Target, DNA-directed RNA polymerase subunit Rpo6 from Thermoprotei: MAPIYKLRSKKLTRYEYARAVAARALQLALGAPPLIDIEELGLRDPVEIAREEVRRGVVPIIIRRRYASGEEELIPLSEAIIEQN

Starting nanobody, numbered sequentially along its chain: QVQLQESGGGLVQPGGSLRLSCAASGFSISNYLMGWFRQAPGKEREFVAASNSYRGSTNYADSVKGRFTISTDNAKNTVYLQMNSLNSGDTAVYYCAASYKLNVDSSRPEFYDYWGQGTQVTVSS

In silico complex, binder last:
């Protein structure tokens, strides 16, 4: 049994993850400074940098999730569960 | 392949000092949130201290503030916990932990991805 009870609402969909990465990658391509140590991590490509930043939870983005009911949920990216597989 | 290996535990008298070490392999501690937790028999694992080398910040449980100091040596890829003024309430197995996430509540064990096997600290007279 995991000590962490399910993160029912915090797991990002593949679509939400892809959108977050794309948004950050664009900022990096436009000259935004990286939020991680890209030299130590050996990263140069903006998409790879963005992916790493998103997985590390350092990008200050809030994911707005809209359900079929019309309800919305706001998920800080820093707290989001990102599927590793 | 990520491994955390604690050492430095032992038996110490009240008021004494110990320094715990946590050698990391498979990743650079400069890119992780590093933490120390402890667990006494019959109790839940509790937060002790954390160091975020990426942000240059530290966080301590209230029960250890002023007595314990977390530090890092990036060249040795090792995290330390200096424990001073020990008392019987500090008796526990101490665990080193690492989080891939850099902007989370460092006191919450659920945000830590990797854990060491623990080292016993016993404070008795």
């Amino acid at each position: 049994m995991a000590p962490i009870y399910k993160l029912r609402s915090k797991k990002l969909t593949r679509y939400e993850y892809a959108r977050a990465v794309a948004a950050r990658a664009l900022q990096l391509a436009l000259g935004a400074p990286p939020l991680i140590d890209i030299e130590e991590l050996g990263l140069r490509d903006p998409v790879e940098i963005a992916r790493e930043e998103v997985r590390r939870g350092v990008v200050p983005i809030i994911i707005r999730r809209r359900y079929a009911s019309g309800e919305e949920e706001l998920i800080p990216l820093s707290e989001a569960i990102i599927e590793q597989n | 392949q990520v491994q955390l290996q604690e050492s430095g535990g032992g038996l110490v008298q009240p008021g004494g000092s110990l320094r715990l070490s946590c050698a990391a392999s498979g990743f650079s501690i400069s890119n992780y949130l590093m933490g120390w937790f402890r667990q006494a028999p019959g109790k839940e694992r509790e937060f002790v201290a954390a160091s975020n080398s990426y942000r240059g910040s530290t966080n301590y449980a209230d029960s250890v503030k002023g007595r314990f100091t977390i530090s890092t040596d990036n060249a040795k890829n090792t995290v330390y916990l200096q424990m001073n003024s020990l008392n019987s309430g500090d008796t526990a197995v101490y665990y080193c932990a690492a989080s891939y996430k850099l902007n989370v509540d460092s006191s919450r064990p659920e945000f830590y991805d990797y854990w060491g096997q623990g080292t016993q600290v016993t404070v008795s007279s």

The site on Rpo6 combined helical residues, including Glu40, Arg55, Arg56 and Glu79, with loops carrying Leu35, Val58 and Ala80 through Gln84. All structures and binding effects here were computed, not measured, and may be mistaken.

## Step 1: Y54V/Y100S/L102R

In CDR2, Tyr54 hydrogen-bonded to the target's Leu35 backbone and touched Ile36. In CDR3, Tyr100 bonded to target Glu52 and lay against Arg55 and Arg56, while Leu102 met Arg56 through packing and a backbone-to-backbone bond. According to the prediction, these changes made the binder worse at holding the target. No reliable pose emerged; losing both rings and putting positive charge beside Arg56 were plausible causes.

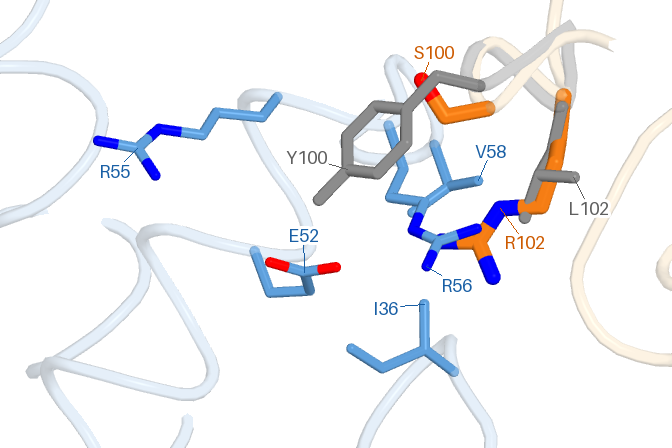
L102R and Y100S laid onto the earlier pose near target Glu52, Arg55 and Arg56, with old side chains gray, new ones orange and target residues blue. Each close-up shows one of several predicted models, with close polar atoms joined by dashes; a bond that most other predictions lack is treated as absent in the text.

## Step 2: S28T/Y54F/Y100E

Ser28 in CDR1 grazed target Glu40, and both tyrosines held their original contacts. The changes appeared to impair predicted binding, leaving the placement uncertain. Phe54 lacked a hydrogen-bonding hydroxyl, and Glu100 may have been repelled by target Glu52.

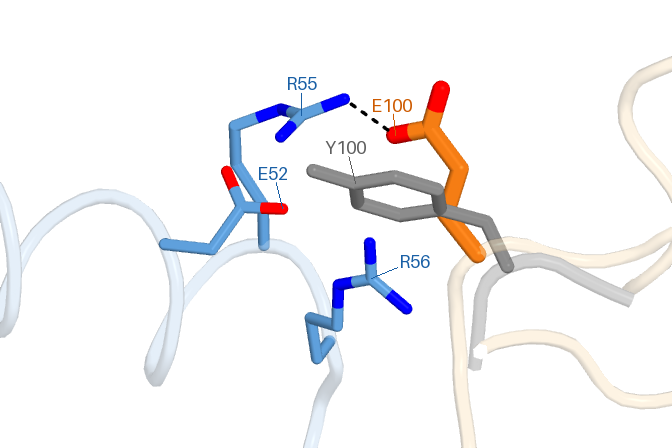
Y100E beside target Glu52, Arg55 and Arg56.

## Step 3: S30D/Y54K

Ser30 hydrogen-bonded to target Glu40, and Tyr54 to the Leu35 backbone. The pair presumably made the binder inferior to the incumbent in modelled binding. The complex was poorly defined, perhaps because aspartate faced another acid or flexible lysine replaced a flat ring.

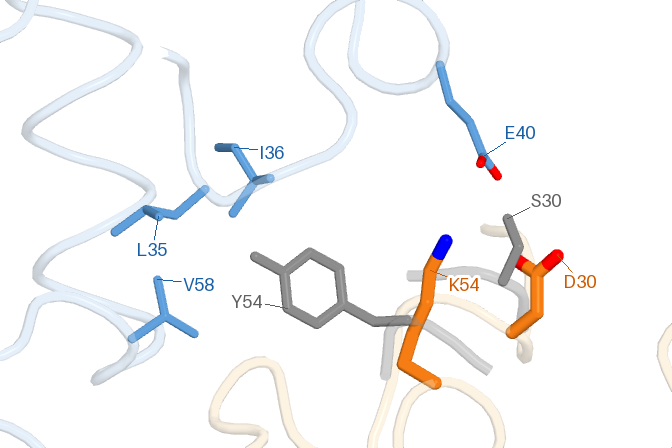
S30D and Y54K near target Leu35, Ile36, Glu40 and Val58.

## Step 4: S30A/L102V

Ser30 engaged target Glu40, and Leu102 engaged Arg56. The prediction gave this variant a weaker hold, with no dependable pose. Alanine could not supply serine's hydrogen bond, and shorter, branched valine may have fitted less well.

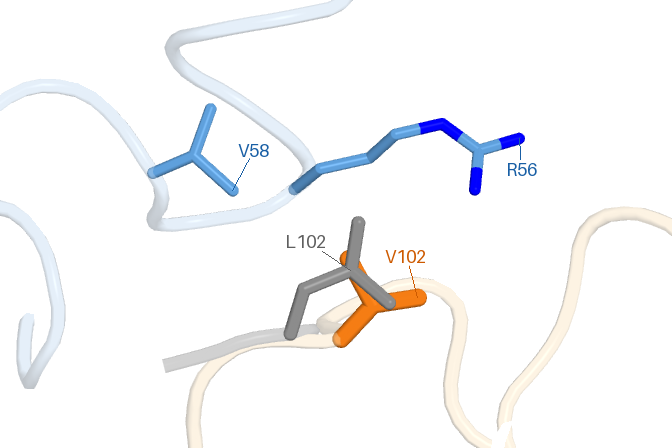
L102V beside target Arg56 and Val58.

## Step 5: S28T/Y100F

Ser28 only skimmed target Glu40, while Tyr100 bonded to Glu52 and rested on Arg55 and Arg56. The changes appeared to have essentially no effect on predicted binding, so the incumbent stayed. Thr28 leaned on Glu40, and Phe100 kept the arginine packing without the Glu52 bond, although the binder's Tyr54 lost its Leu35 and Ile36 contacts. The ring at 100 seemed to matter more than its hydroxyl.

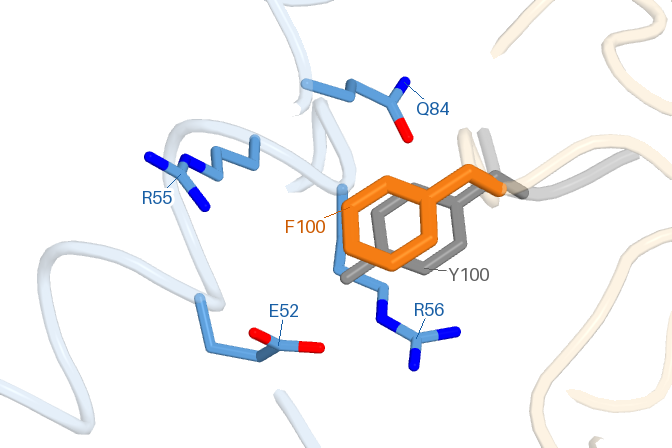
Y100F among target Glu52, Arg55, Arg56 and Gln84.

## Step 6: L102Y/E110L

Leu102 sat against target Arg56, while Glu110 in CDR3 had no steady partner. Modelled binding fell below the incumbent's, and the pose was unresolved. Tyrosine may have been too bulky, though the change at 110 could also have contributed.

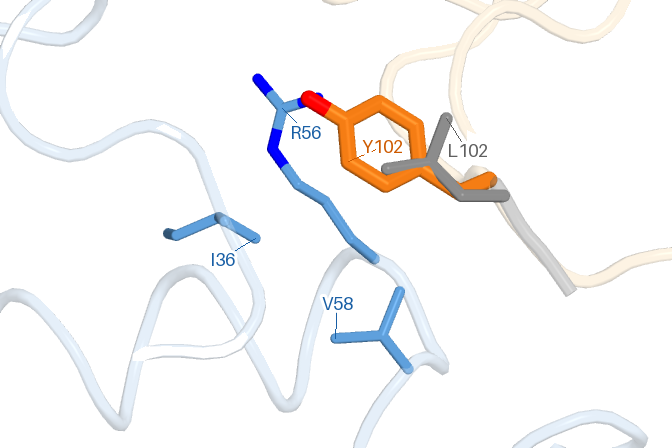
L102Y near target Ile36, Arg56 and Val58.

## Step 7: N31D/N103F/E110T

Asn31 touched target Leu41 and bonded through its backbone to Arg56, Asn103 touched Val58, and Glu110 had no lasting contact. According to the prediction, this binder held the target less well. With no trustworthy pose, the contacts could not explain why.

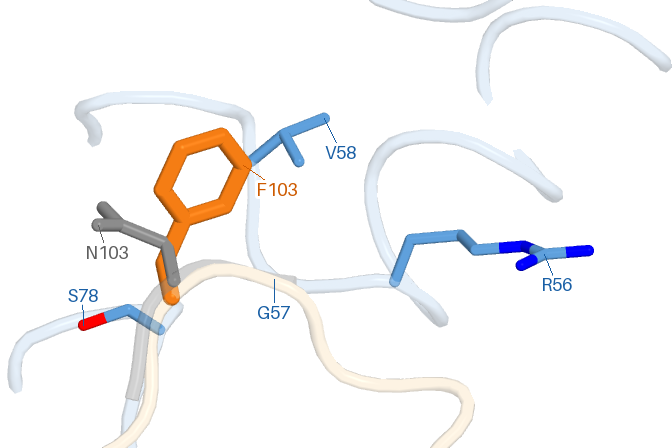
N103F laid onto the earlier pose near target Arg56, Gly57, Val58 and Ser78.

## Step 8: K101Q/F111Y

In CDR3, Lys101 hydrogen-bonded to the target's Ala80 backbone, and Phe111 had no steady contact. The changes appeared to improve predicted binding greatly, and this design became the incumbent.

Gln101 bonded to the backbones of target Ala80 and Ile82 and nestled against Ile82. Tyr111 bonded to the Glu79 backbone and lay across Glu79 and Ile81. The binder's Glu110 and Asp113 also reached target Ile81 and Gln84, respectively, while Tyr54 left Ile36. An amide that both donates and accepts hydrogen bonds, together with an added hydroxyl, probably suited this exposed backbone, though neither change was tested alone.

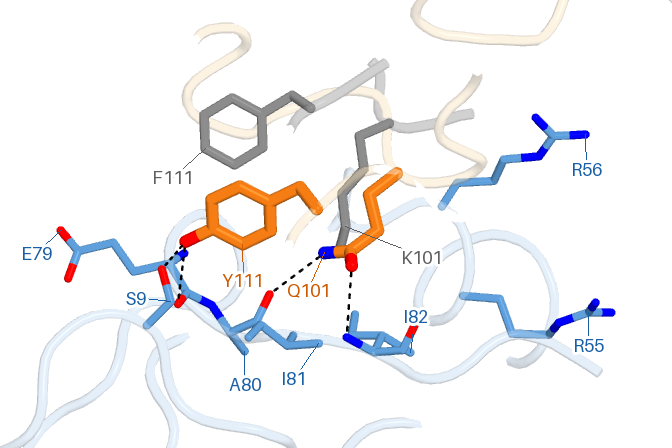
K101Q and F111Y near target Glu79, Ala80, Ile81 and Ile82.

## Step 9: Y32F/Y54W

Tyr32 brushed target Arg56, while Tyr54 bonded to the Leu35 backbone and now rested on Val58. In modelled binding the pair was superior to the incumbent, and both changes were kept. Phe32 and Trp54 retained those contacts, and the binder's Ser30 regained its bond to target Glu40. Tryptophan may have offered a broader surface while still donating a hydrogen bond, but the contacts explained little of the gain.

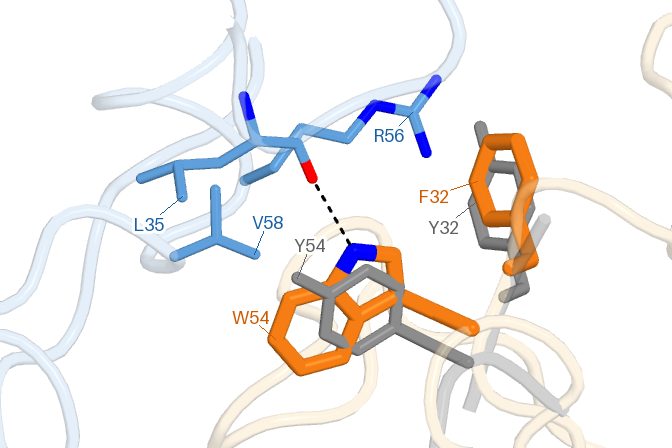
Y32F and Y54W near target Leu35, Arg56 and Val58.

## Step 10: F32G/W54Y/Y111P

Phe32 skimmed target Arg56, Trp54 met Leu35 and Val58, and Tyr111 engaged Glu79 and Ile81. The prediction made this binder far worse at holding the target, without a credible pose. Tyr54 had been tolerated before, so suspicion fell on glycine and proline, which removed aromatic rings and could disturb loop shape.

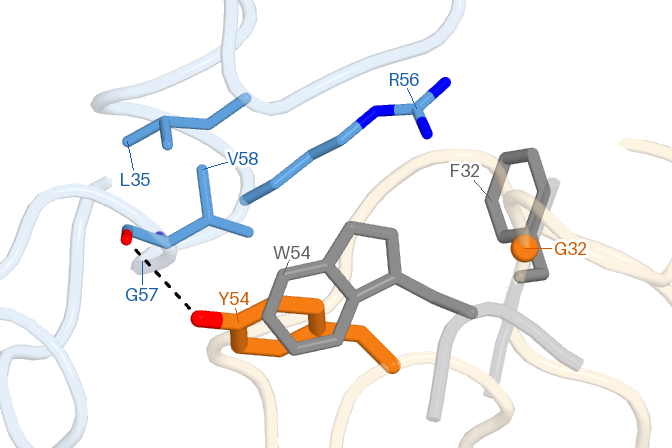
F32G and W54Y near target Leu35, Arg56, Gly57 and Val58.

## Step 11: S30R/F32Y/Y100H

Ser30 bonded to target Glu40, and Phe32 grazed Arg56. Tyr100 bonded to target Glu52 and Arg55 and pressed against both, as well as Arg56 and Gln84. The changes appeared to improve predicted binding, and all were carried forward.

Arg30 lay along target Glu40 and formed a salt bridge with it. The binder's Tyr32 and Tyr114 hydrogen-bonded to target Gln84. His100 gave up Glu52 but bonded to the target's Arg55 and Ile82 backbones, touched Arg55 and Gln84, and used its own backbone to bond to Arg56. Charge pairing and a compact polar ring spanning helix and tail may both have helped.

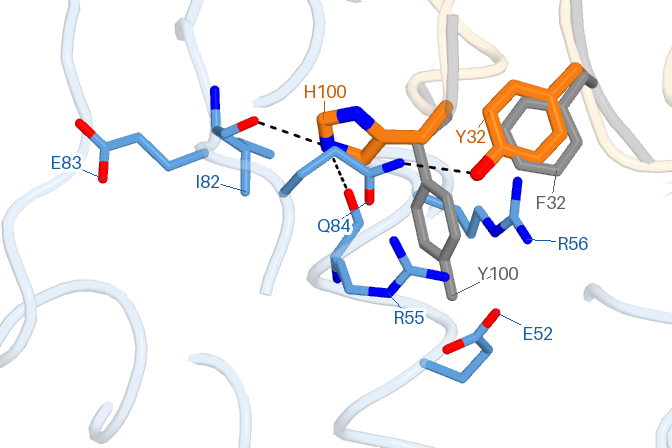
F32Y and Y100H near target Arg55, Arg56, Ile82 and Gln84.

## Step 12: L102G/R108I/Y111H

Leu102 bonded to the target's Arg56 backbone and covered Arg56 and Val58, Arg108 had no steady partner, and Tyr111 engaged Glu79 and Ile81. Modelled binding was far inferior to the incumbent's, with no settled placement. Glycine removed leucine's packing surface, and histidine may have been too short to reach the Glu79 backbone.

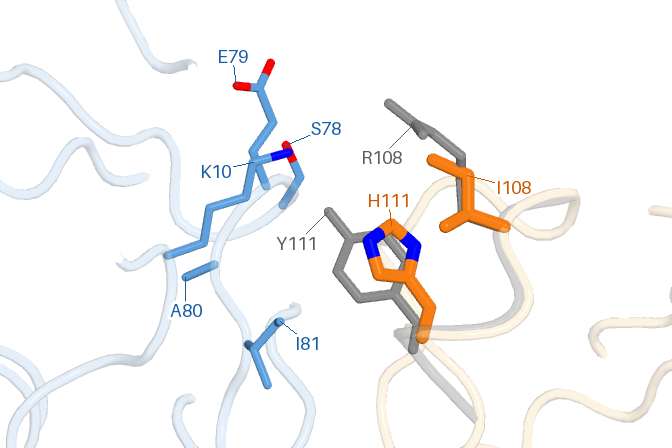
R108I and Y111H laid onto the earlier pose near target Lys10, Glu79 and Ile81.

## Step 13: R30Y/Y111W

Arg30 paired with target Glu40, and Tyr111 bonded to the Glu79 backbone. According to the prediction, the changes weakened the hold. Tyr30 bonded to target Asp37 and touched Asp37 and Glu40, Trp111 spread over Glu79, Ala80 and Ile81, and the binder's Asn31 touched target Leu41. The added contacts apparently did not repay the lost salt bridge and backbone bond.

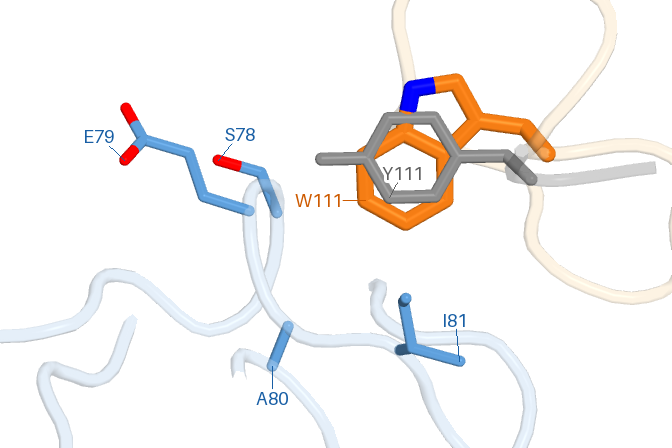
Y111W beside target Ser78, Glu79, Ala80 and Ile81.

## Step 14: Y32P/D113Q

Tyr32 hydrogen-bonded to target Gln84, and Asp113 rested against it. The changes appeared to impair predicted binding severely. Pro32 had no steady contact, and Gln113 only brushed target Ile82. The binder's Asn31 and Trp54 also lost their bonds to target Arg56 and Leu35, suggesting that proline distorted CDR1 and its surroundings.

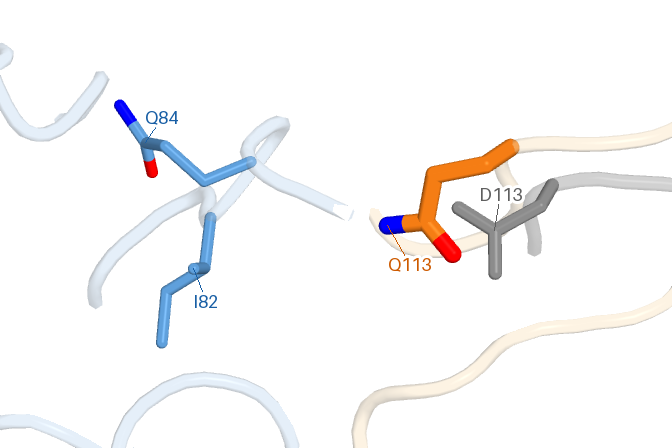
D113Q near target Ile82 and Gln84.

## Step 15: N31T/V104N

Asn31 bonded through its backbone to target Arg56, and Val104 grazed Ser78. Modelled binding was on par with the incumbent, which was retained. Thr31 and Asn104 kept the same contacts, probably because neither depended much on the side chain.

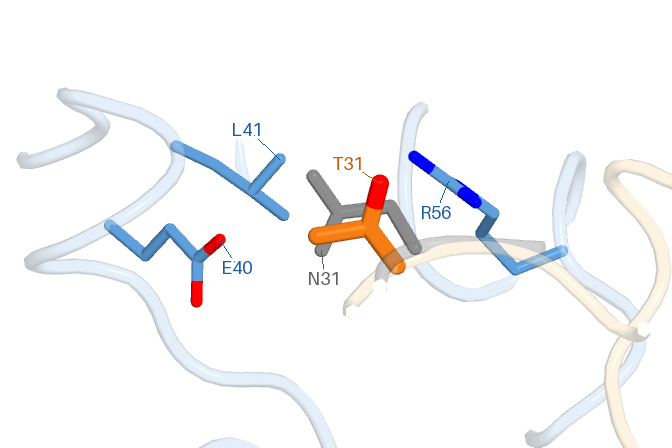
N31T near target Glu40, Leu41 and Arg56.

## Step 16: Y32L/H100F/Y111N

Tyr32 bonded to target Gln84, His100 linked Arg55, Arg56 and Ile82, and Tyr111 engaged Glu79 and Ile81. The prediction made this binder far worse at holding the target, with no convincing pose. Leucine and phenylalanine lacked hydrogen-bonding side chains, and asparagine lacked tyrosine's reach. Phe100 had been tolerated in step 5, so it could not be singled out.

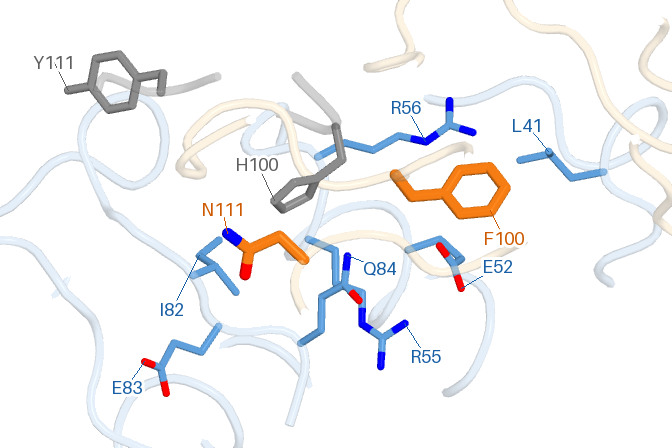
H100F and Y111N near target Arg55, Arg56, Ile82 and Gln84.

## What the target favored

The best design came from step 11 and carried S30R/Y54W/Y100H/K101Q/F111Y, with a confidently modelled interface and far better predicted binding than the start: QVQLQESGGGLVQPGGSLRLSCAASGFSIRNYLMGWFRQAPGKEREFVAASNSWRGSTNYADSVKGRFTISTDNAKNTVYLQMNSLNSGDTAVYYCAASHQLNVDSSRPEYYDYWGQGTQVTVSS

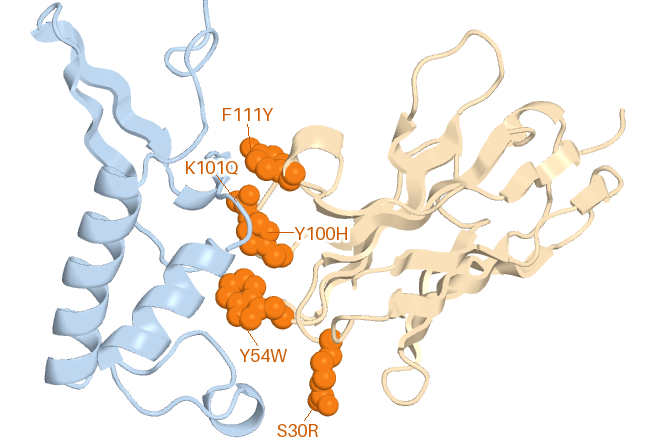
The final complex, with the target pale blue, the binder pale orange and side chains differing from the start as orange spheres.

The predictions favored hydrogen bonds to exposed target backbone, supported by packing. The largest gain came with the binder's Gln101 and Tyr111 along target Glu79 to Ile82. The binder also did best with a positive Arg30 facing Glu40, a hydrogen-bond-donating Trp54 ring at Leu35 and Val58, a polar His100 ring between Arg55 and Ile82, and Leu102 against Arg56 and Val58. Its Tyr32, Asp113 and Tyr114 gathered around target Gln84, while positions 31 and 104 tolerated modest changes.

The predictions disfavored designs that removed the ring at binder positions 32, 54 or 100, replaced Leu102 or Tyr111, put an acid at 30, or introduced glycine or proline into these loops. Because every step combined changes, these preferences remained inferences.